Target, a YokE-like PH domain-containing protein from Clostridium senegalense: MASKDILINLAKDDFEKDEEIISIVSGALEKHINGKNTVRAGLVIATNKKIRFISKRFLKIYKDIIEYNVIEDVEVSEEKLGYRIFLKGKIQSFVIEFGECEDINKFISYINNKK

Starting minibinder: NYEKKMIKKAEKYIEKLKDKLPKDYTLDEVKKVAELVIKKFPSLFAKKSKAASYFMVLKMIDNVLEKQ

Predicted starting complex, target first:
Amino acid sequence: MASKDILINLAKDDFEKDEEIISIVSGALEKHINGKNTVRAGLVIATNKKIRFISKRFLKIYKDIIEYNVIEDVEVSEEKLGYRIFLKGKIQSFVIEFGECEDINKFISYINNKK
Amino acid sequence: NYEKKMIKKAEKYIEKLKDKLPKDYTLDEVKKVAELVIKKFPSLFAKKSKAASYFMVLKMIDNVLEKQ
């Protein structure tokens, strides 16, 4: 997995005008593929515009976007394996596993203010 | 240094397990590999939280898979 700085720079390539990073969670984004919960390690970046997920393995870059206006609720639990963050949406939901964050309360409160 | 040597040993151990890990690994697969690696190389994880330890193992798995 690429370093945090490399991942941040890759995510900034897609930034909108005046988009800034607010908070970052290192963790694994769950995807439901063929009845299985696959995880992809990367960075979940809350910006003033949207939530961005960025991951890179070898030459392949994985990017996902979560708009604040699709989030109905945010749940966080501190488990033995790190933070588990559930971003509940009306149509789809997102789960971050093994979350590590310098200031988890900043991350959660910002999303709650923007949703 | 000592930590770099232990990381290389842990990655070689993971390589012996690589036939059981697809490129799109599942949550359960990561947990199984991580428990084996942490048990085998406790000095690498002695000062780390469980979350940091699992994330370190994820990085090692990705490093092993990149070389394939």

All structures and binding effects here are computed estimates that experiments would have to confirm.

## Mutant 1: L58A

Is L58A good or bad for binding?

Prediction: Good, with a large gain in modelled binding.

In the starting design, Leu58 on binder helix 3 rests against target Ala41. The smaller Ala58 only grazes target Ala28, Ala41 and Phe98. Elsewhere, the backbones of binder Tyr25 and Leu27 gain hydrogen bonds to target Asn37 and Glu30 respectively, and Leu27 also packs against that glutamate, while binder Lys59 leaves target Met1. Removing bulk probably lets the binder settle closer to the target's strands. This mutant becomes the parent, the design on which further replacements are made.

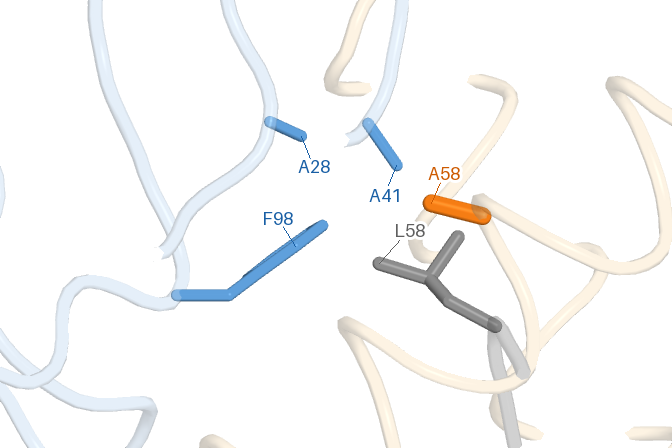
L58A beside target Ala28, Ala41 and Phe98, with the old side chain in gray, the new one in orange and target residues in blue. The close-ups each come from a single predicted structure, whose polar contacts are dashed; the text follows the consensus of the predictions, so the two can differ.

## Mutant 2: V30K+I38S+Y54A

What does V30K+I38S+Y54A do to complex formation?

Prediction: Complex formation is expected to be strongly disfavoured.

In the parent, Val30 on helix 2 touches target Phe98, and Tyr54 on helix 3 lies against target Leu81 and Phe98. Binder Ile38, on helix 2, has no lasting target contact. The mutant cannot be placed reliably, so its contacts are unknown. Losing hydrophobic cover around target Phe98 is a plausible cause, but no single replacement can be blamed. The parent stays.

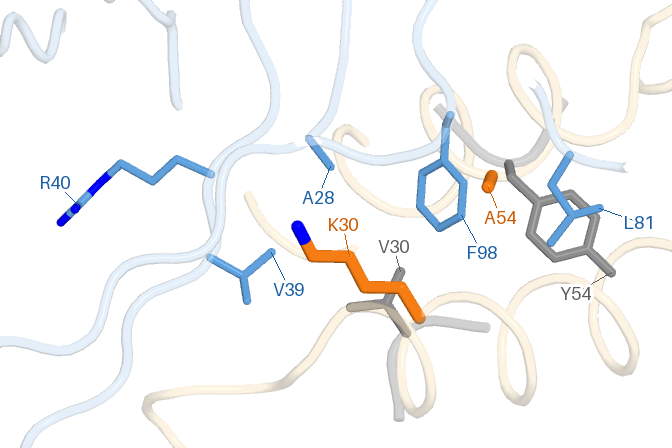
V30K and Y54A laid onto the parent's pose, near target Val39, Leu81 and Phe98.

## Mutant 3: A51D

Is the A51D mutant worse at binding than the parent?

Prediction: Yes, it is computed to be far worse.

Ala51, on binder helix 3, sits against target Phe98 and Glu100. With aspartate there, no dependable bound arrangement emerges. The larger, negatively charged side chain probably fits poorly beside an aromatic ring and is repelled by the glutamate. The replacement is dropped.

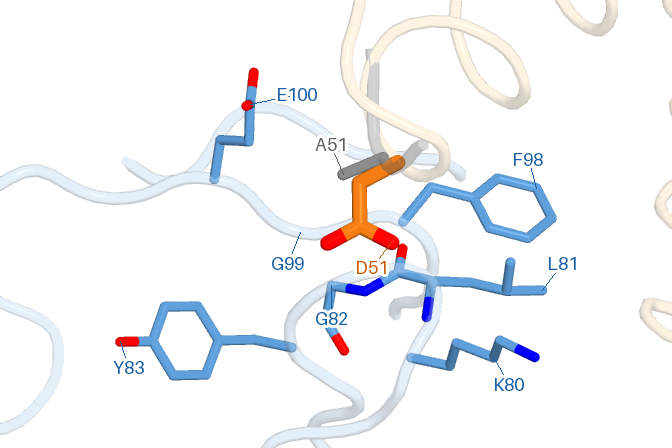
A51D laid onto the parent's pose, near target Leu81, Phe98 and Glu100.

## Mutant 4: K59Y

After K59Y, does binding to the target go down?

Prediction: No, modelled binding stays about level.

The parent's Lys59, on helix 3, contacts target Ala41. Tyrosine instead leans on target Met1 and forms a hydrogen bond to the backbone of target Lys56. The new contacts seem to be worth about as much as the old one, and the parent is kept.

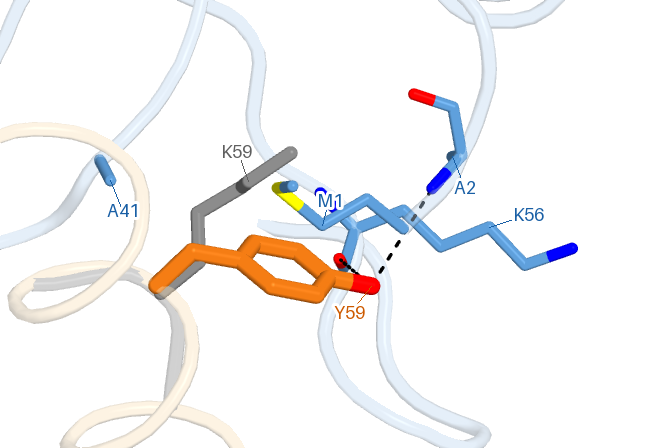
K59Y with target Met1, Ala2, Ala41 and Lys56.

## Mutant 5: K59Q

Good or bad for binding: K59Q?

Prediction: Good, as predicted binding improves.

Glutamine keeps the contact that Lys59 makes with target Ala41 and also reaches target Met1. Binder Phe55 gains packing against target Ser26, and binder Met60 against target Met1. A slim, uncharged side chain may suit this spot because it can touch both target Ala41 and Met1, whereas the parent's lysine and the tyrosine each miss one. This mutant becomes the parent.

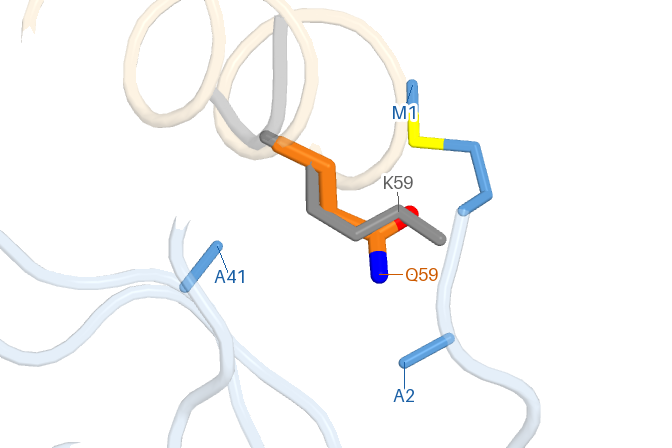
K59Q with target Met1, Ala2 and Ala41.

## Mutant 6: S43K

How does S43K affect complex formation?

Prediction: Complex formation is expected to be essentially unaffected.

Ser43 lies in a binder loop, and neither it nor the lysine makes a lasting contact with the target. The added length and positive charge presumably stay in the solvent. The replacement is not carried forward.

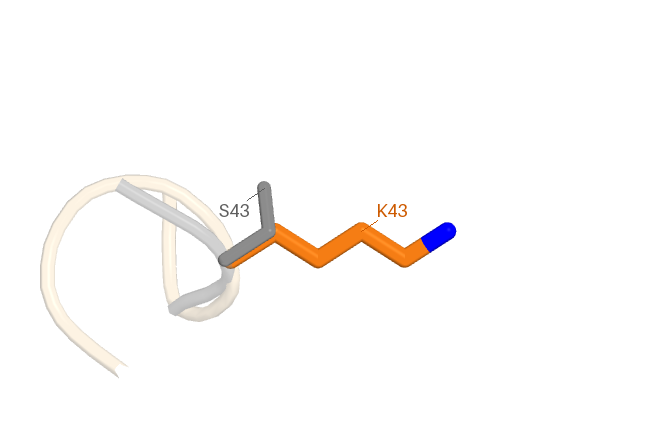
S43K, with no target residue close enough to draw.

## Mutant 7: L65N

Does the L65N mutant bind less well than the parent?

Prediction: Yes, its computed binding is much weaker.

Leu65 on binder helix 3 only brushes target Arg57, and asparagine does the same. Farther away, the backbone hydrogen bond from binder Tyr25 to target Asn37 disappears. The local contacts do not explain so large a loss. Asparagine is more polar than leucine and less suited to a helix, so it may unsettle the binder's own fold. The parent stays.

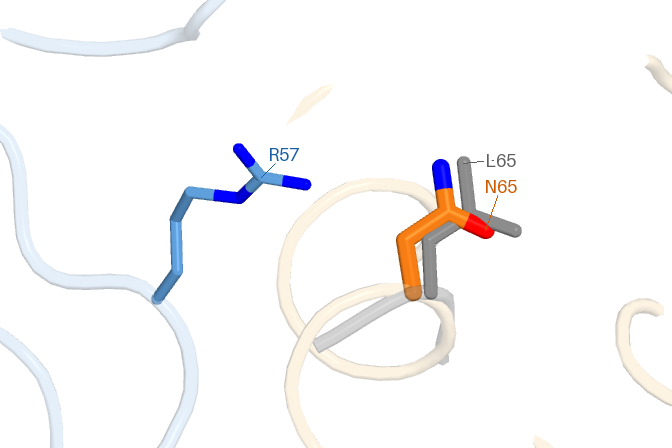
L65N with target Arg57.

## Mutant 8: I7V+L27M+D62N

With I7V+L27M+D62N, does binding fall?

Prediction: No, it is predicted to hold roughly steady.

On binder helix 1, Val7 gives up the faint contact of Ile7 with target Met1. On helix 2, Met27 loses target Val95 but keeps the leucine's packing against target Ala28, Glu30, Val39, Glu97 and Phe98, along with its backbone hydrogen bond. On helix 3, Asn62 loses the aspartate's salt bridge to target Arg57, keeps the hydrogen bond to the target backbone at Ala41 and adds one at Val39.

Binder Tyr25 and Val30 also gain contacts with target Val39, while binder Met60 leaves target Met1. Gains and losses may cancel, though the separate effects are unknown. None of these replacements is kept.

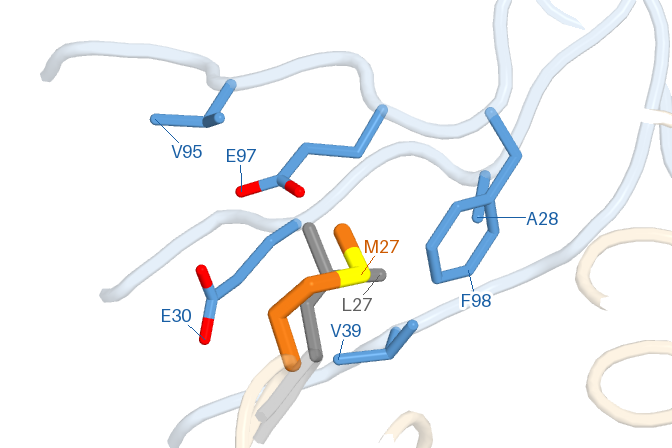
L27M with target Ala28, Glu30, Val39, Val95, Glu97 and Phe98.

## Mutant 9: K67L

Is K67L good or bad for binding?

Prediction: Bad, with weaker binding expected.

Lys67, near the end of binder helix 3, lies against target Phe58, and leucine keeps that contact. However, the neighbouring binder Glu66 loses both its hydrogen bond and its packing with target Tyr62. The cost may therefore come from disturbing the neighbour, even though leucine seems a natural partner for an aromatic ring. The parent keeps Lys67.

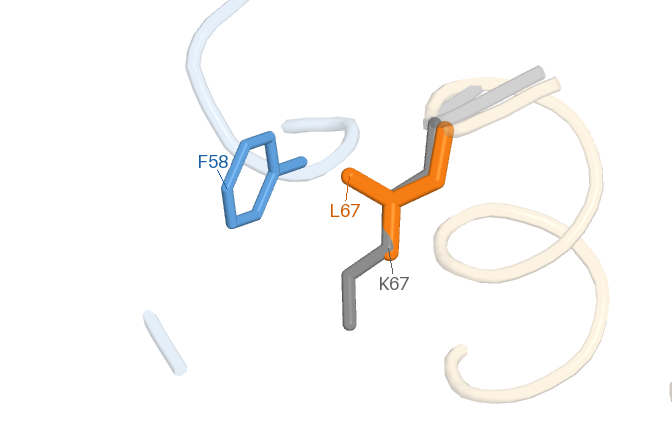
K67L with target Phe58.

## Mutant 10: E29D

What is the effect of E29D on complex formation?

Prediction: Modelled complex formation is about the same.

Position 29 is on binder helix 2, but neither glutamate nor aspartate engages the target there in a steady way. Shortening the side chain while keeping its charge appears to matter little. The parent is unchanged.

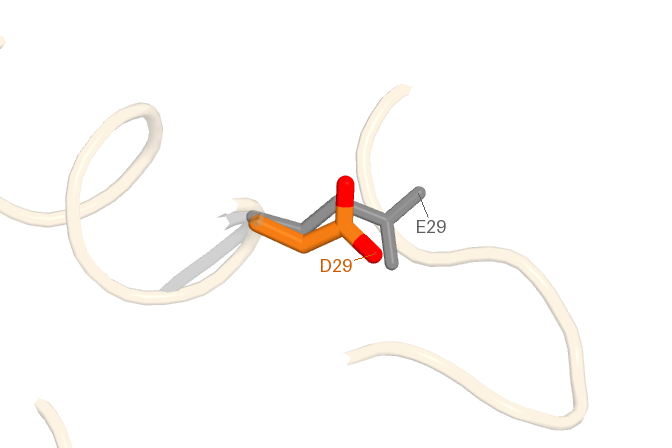
E29D, with no target residue near enough to show.

## Mutant 11: V30H

Is the V30H mutant a poorer binder than the parent?

Prediction: Yes, it is predicted to be far poorer.

Both valine and histidine touch target Phe98 from binder helix 2, but the surroundings change. Binder Tyr25 and Leu27 lose their backbone hydrogen bonds to target Asn37 and Glu30, and Leu27 comes away from target Ala28. A new salt bridge from binder Asp24 to target Lys36 and a hydrogen bond between the backbones of binder Tyr25 and target Val39 do not compensate. The bulkier, more polar ring probably shifts this stretch of the binder out of its seat. Val30 is retained.

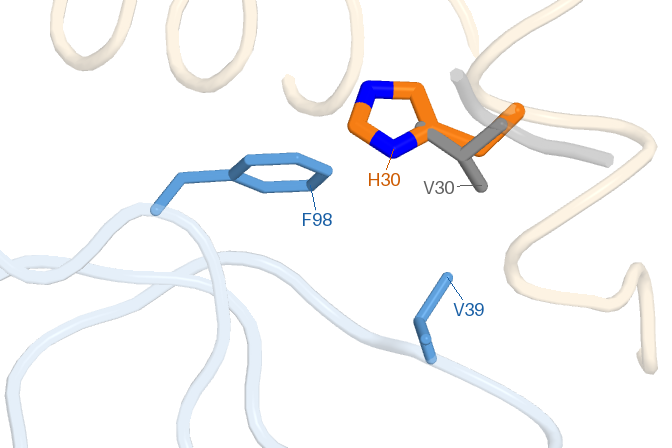
V30H with target Val39 and Phe98.

## Mutant 12: E66I

After E66I, does binding to the target go down?

Prediction: Yes, computed binding goes down.

Glu66 on binder helix 3 nestles among target Arg57, Phe58, Lys60 and Tyr62, with a salt bridge to the arginine and a hydrogen bond to the tyrosine. Isoleucine retains only the packing against target Lys60 and Tyr62. Binder Asn63 picks up target Phe58, but binder Leu27, Phe55 and Gln59 lose target Ala28, Ser26 and Ala41 respectively. This basic patch seems to prefer a carboxylate to a hydrocarbon, and the parent stays.

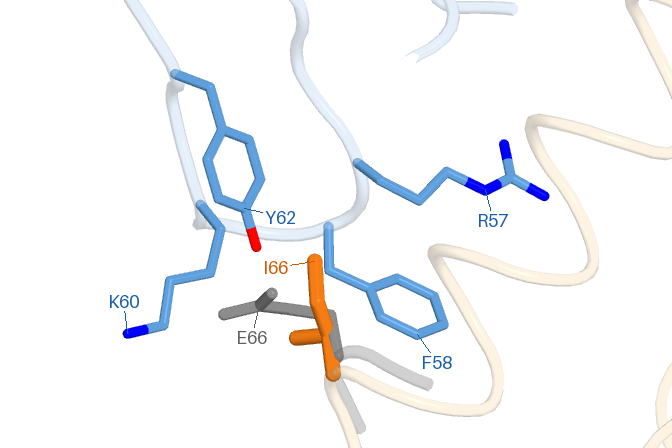
E66I with target Arg57, Phe58, Lys60 and Tyr62.

## Mutant 13: L27R

Good or bad for binding: L27R?

Prediction: Bad, as modelled binding weakens.

Leu27 on binder helix 2 covers target Ala28, Glu30, Val39, Val95, Glu97 and Phe98. Of these, arginine keeps only Glu97 and Phe98. It forms salt bridges with target Glu79 and Glu97, but also lies against the like-charged target Arg84.

The binder's backbone hydrogen bonds to target Glu30 and Asn37 vanish, as do the salt bridge from binder Lys31 to target Glu97 and the contact of binder Ala51 with target Phe98. New charge pairs apparently cannot make up for the leucine's snug fit. The replacement is dropped.

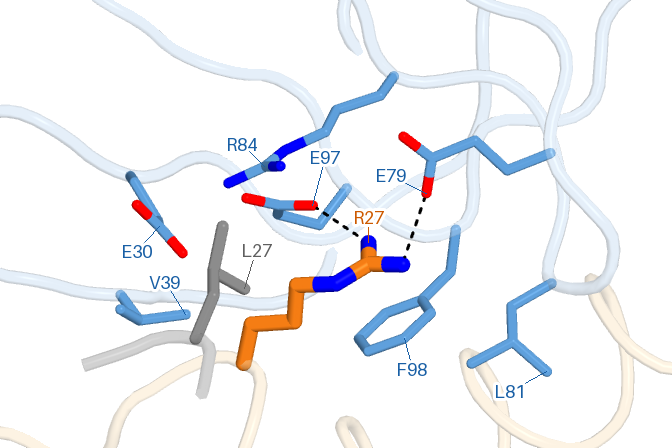
L27R with target Glu30, Val39, Glu79, Arg84, Glu97 and Phe98.

## Mutant 14: K4E

What does K4E do to complex formation?

Prediction: It is expected to leave complex formation much as it is.

Lys4, on binder helix 1, has no persistent contact with the target, and neither does glutamate. The charge reversal is probably too far from the interface to count for much alone. The parent is kept.

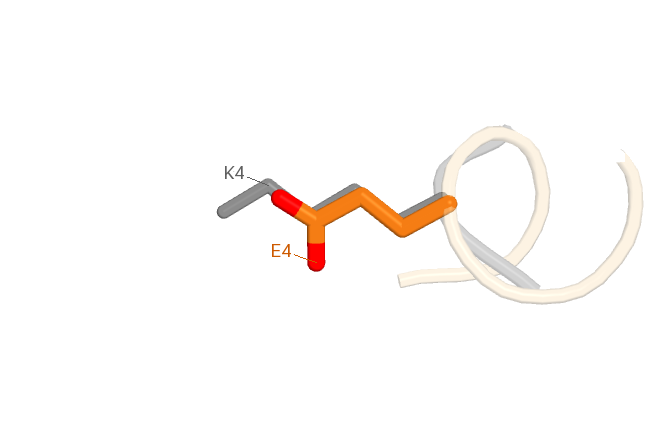
K4E, with no target residue within drawing range.

## Mutant 15: L27Q+A51V+Y54N

Is the L27Q+A51V+Y54N mutant worse at binding than the parent?

Prediction: Yes, its predicted binding is far worse.

In the parent, Leu27 on helix 2 and Ala51 and Tyr54 on helix 3 all meet target Phe98, and also reach target Val39, Glu100 and Leu81 respectively. The mutant has no trustworthy placement from which to read contacts. Glutamine and asparagine make this cluster more polar, and valine may crowd it, but their shares of the loss cannot be separated. None is carried forward.

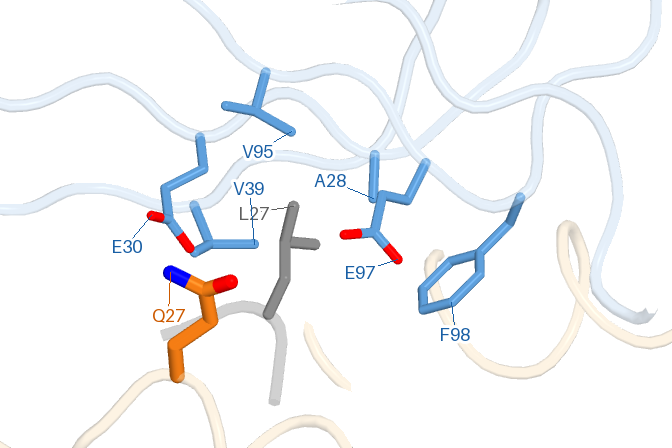
L27Q laid onto the parent's pose, near target Ala28, Val39, Val95 and Phe98.

## Mutant 16: K31F+A51G+E66H

With K31F+A51G+E66H, does binding drop?

Prediction: Yes, it is computed to drop steeply.

Binder Lys31, on helix 2, lies along target Leu81 and Phe98 and pairs its charge with target Glu97, which phenylalanine cannot do. Glycine removes the methyl group that binder Ala51 presents to target Phe98 and Glu100. Histidine lacks the negative charge that binder Glu66 offers target Arg57. Any of these could contribute, and the mutant's bound position is too uncertain to say more. The parent stays.

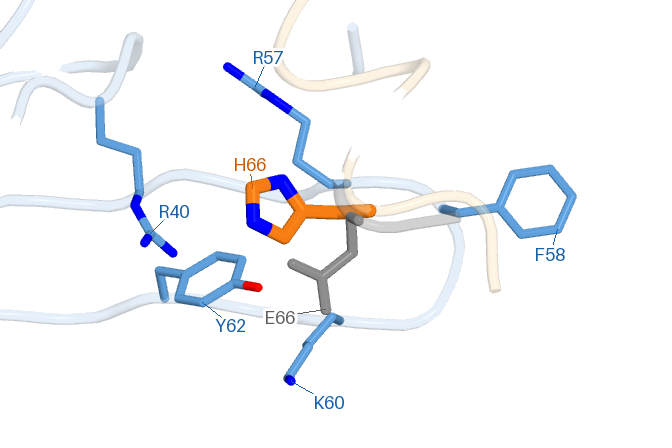
E66H with target Arg40, Arg57, Phe58, Lys60 and Tyr62.

## Mutant 17: K4E+K20L+E29D

Is K4E+K20L+E29D good or bad for binding?

Prediction: Good, with stronger binding expected.

Positions 4 and 20 on binder helix 1 and position 29 on helix 2 make no lasting target contact before or after. Elsewhere, binder Tyr25 gains a hydrogen bond to the backbone of target Val39. K4E and E29D each change little alone, which points to K20L or to the combination, but K20L is never tried by itself. The effect seems indirect, and the contacts do not reveal how it arises. All three replacements are kept.

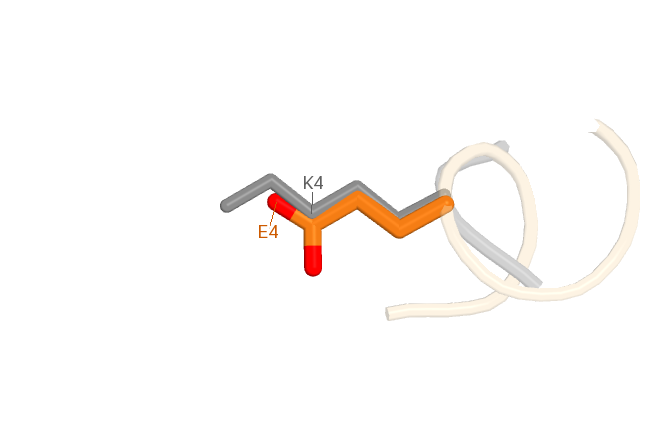
K4E, with no target residue close enough to appear.

## The final design

Mutant 17 is the best design overall. It carries K4E+K20L+E29D+L58A+K59Q and is predicted to bind far better than the start, with a confidently modelled interface.

Final sequence: NYEEKMIKKAEKYIEKLKDLLPKDYTLDDVKKVAELVIKKFPSLFAKKSKAASYFMVAQMIDNVLEKQ

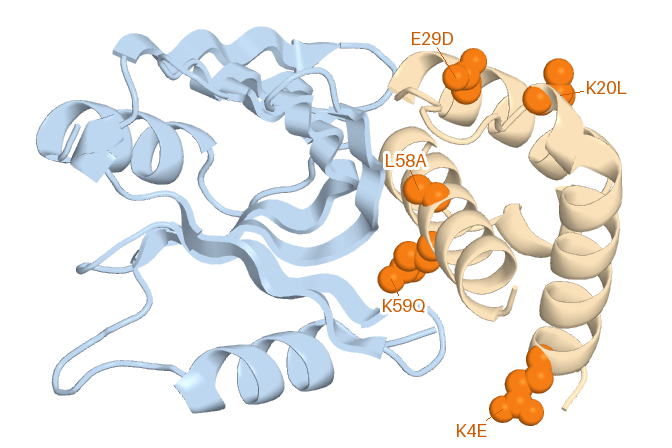
The whole final complex, with the target in pale blue, the binder in pale orange and side chains that differ from the start as orange spheres.

## What this target wants from a binder

The predictions favour close hydrophobic packing around target Phe98 and Leu81 and along the nearby strands. On the binder, that means leucine or perhaps methionine at 27, a compact valine at 30, a small alanine at 51 and probably the ring of Tyr54. Binder Lys31 adds a salt bridge to target Glu97, while the backbones of binder Tyr25 and Leu27 hydrogen-bond to target Asn37 and Glu30.

Along binder helix 3, they favour a small residue at 58 and glutamine at 59, with Phe55 lying over target Ser26, Gly27, Ala41 and Gly42. Binder Asp62 and Glu66 both pair with target Arg57. Glutamate is preferred at 66, with lysine beside it at 67, whereas asparagine at 62 is tolerated in the one combination tried.

The predictions argue against arginine at binder position 27, aspartate at 51, bulk at 30 or 58, and isoleucine at 66. They also call for care with residues that scarcely meet the target: binder Leu65 is best kept, and replacements outside the interface can still shift modelled binding.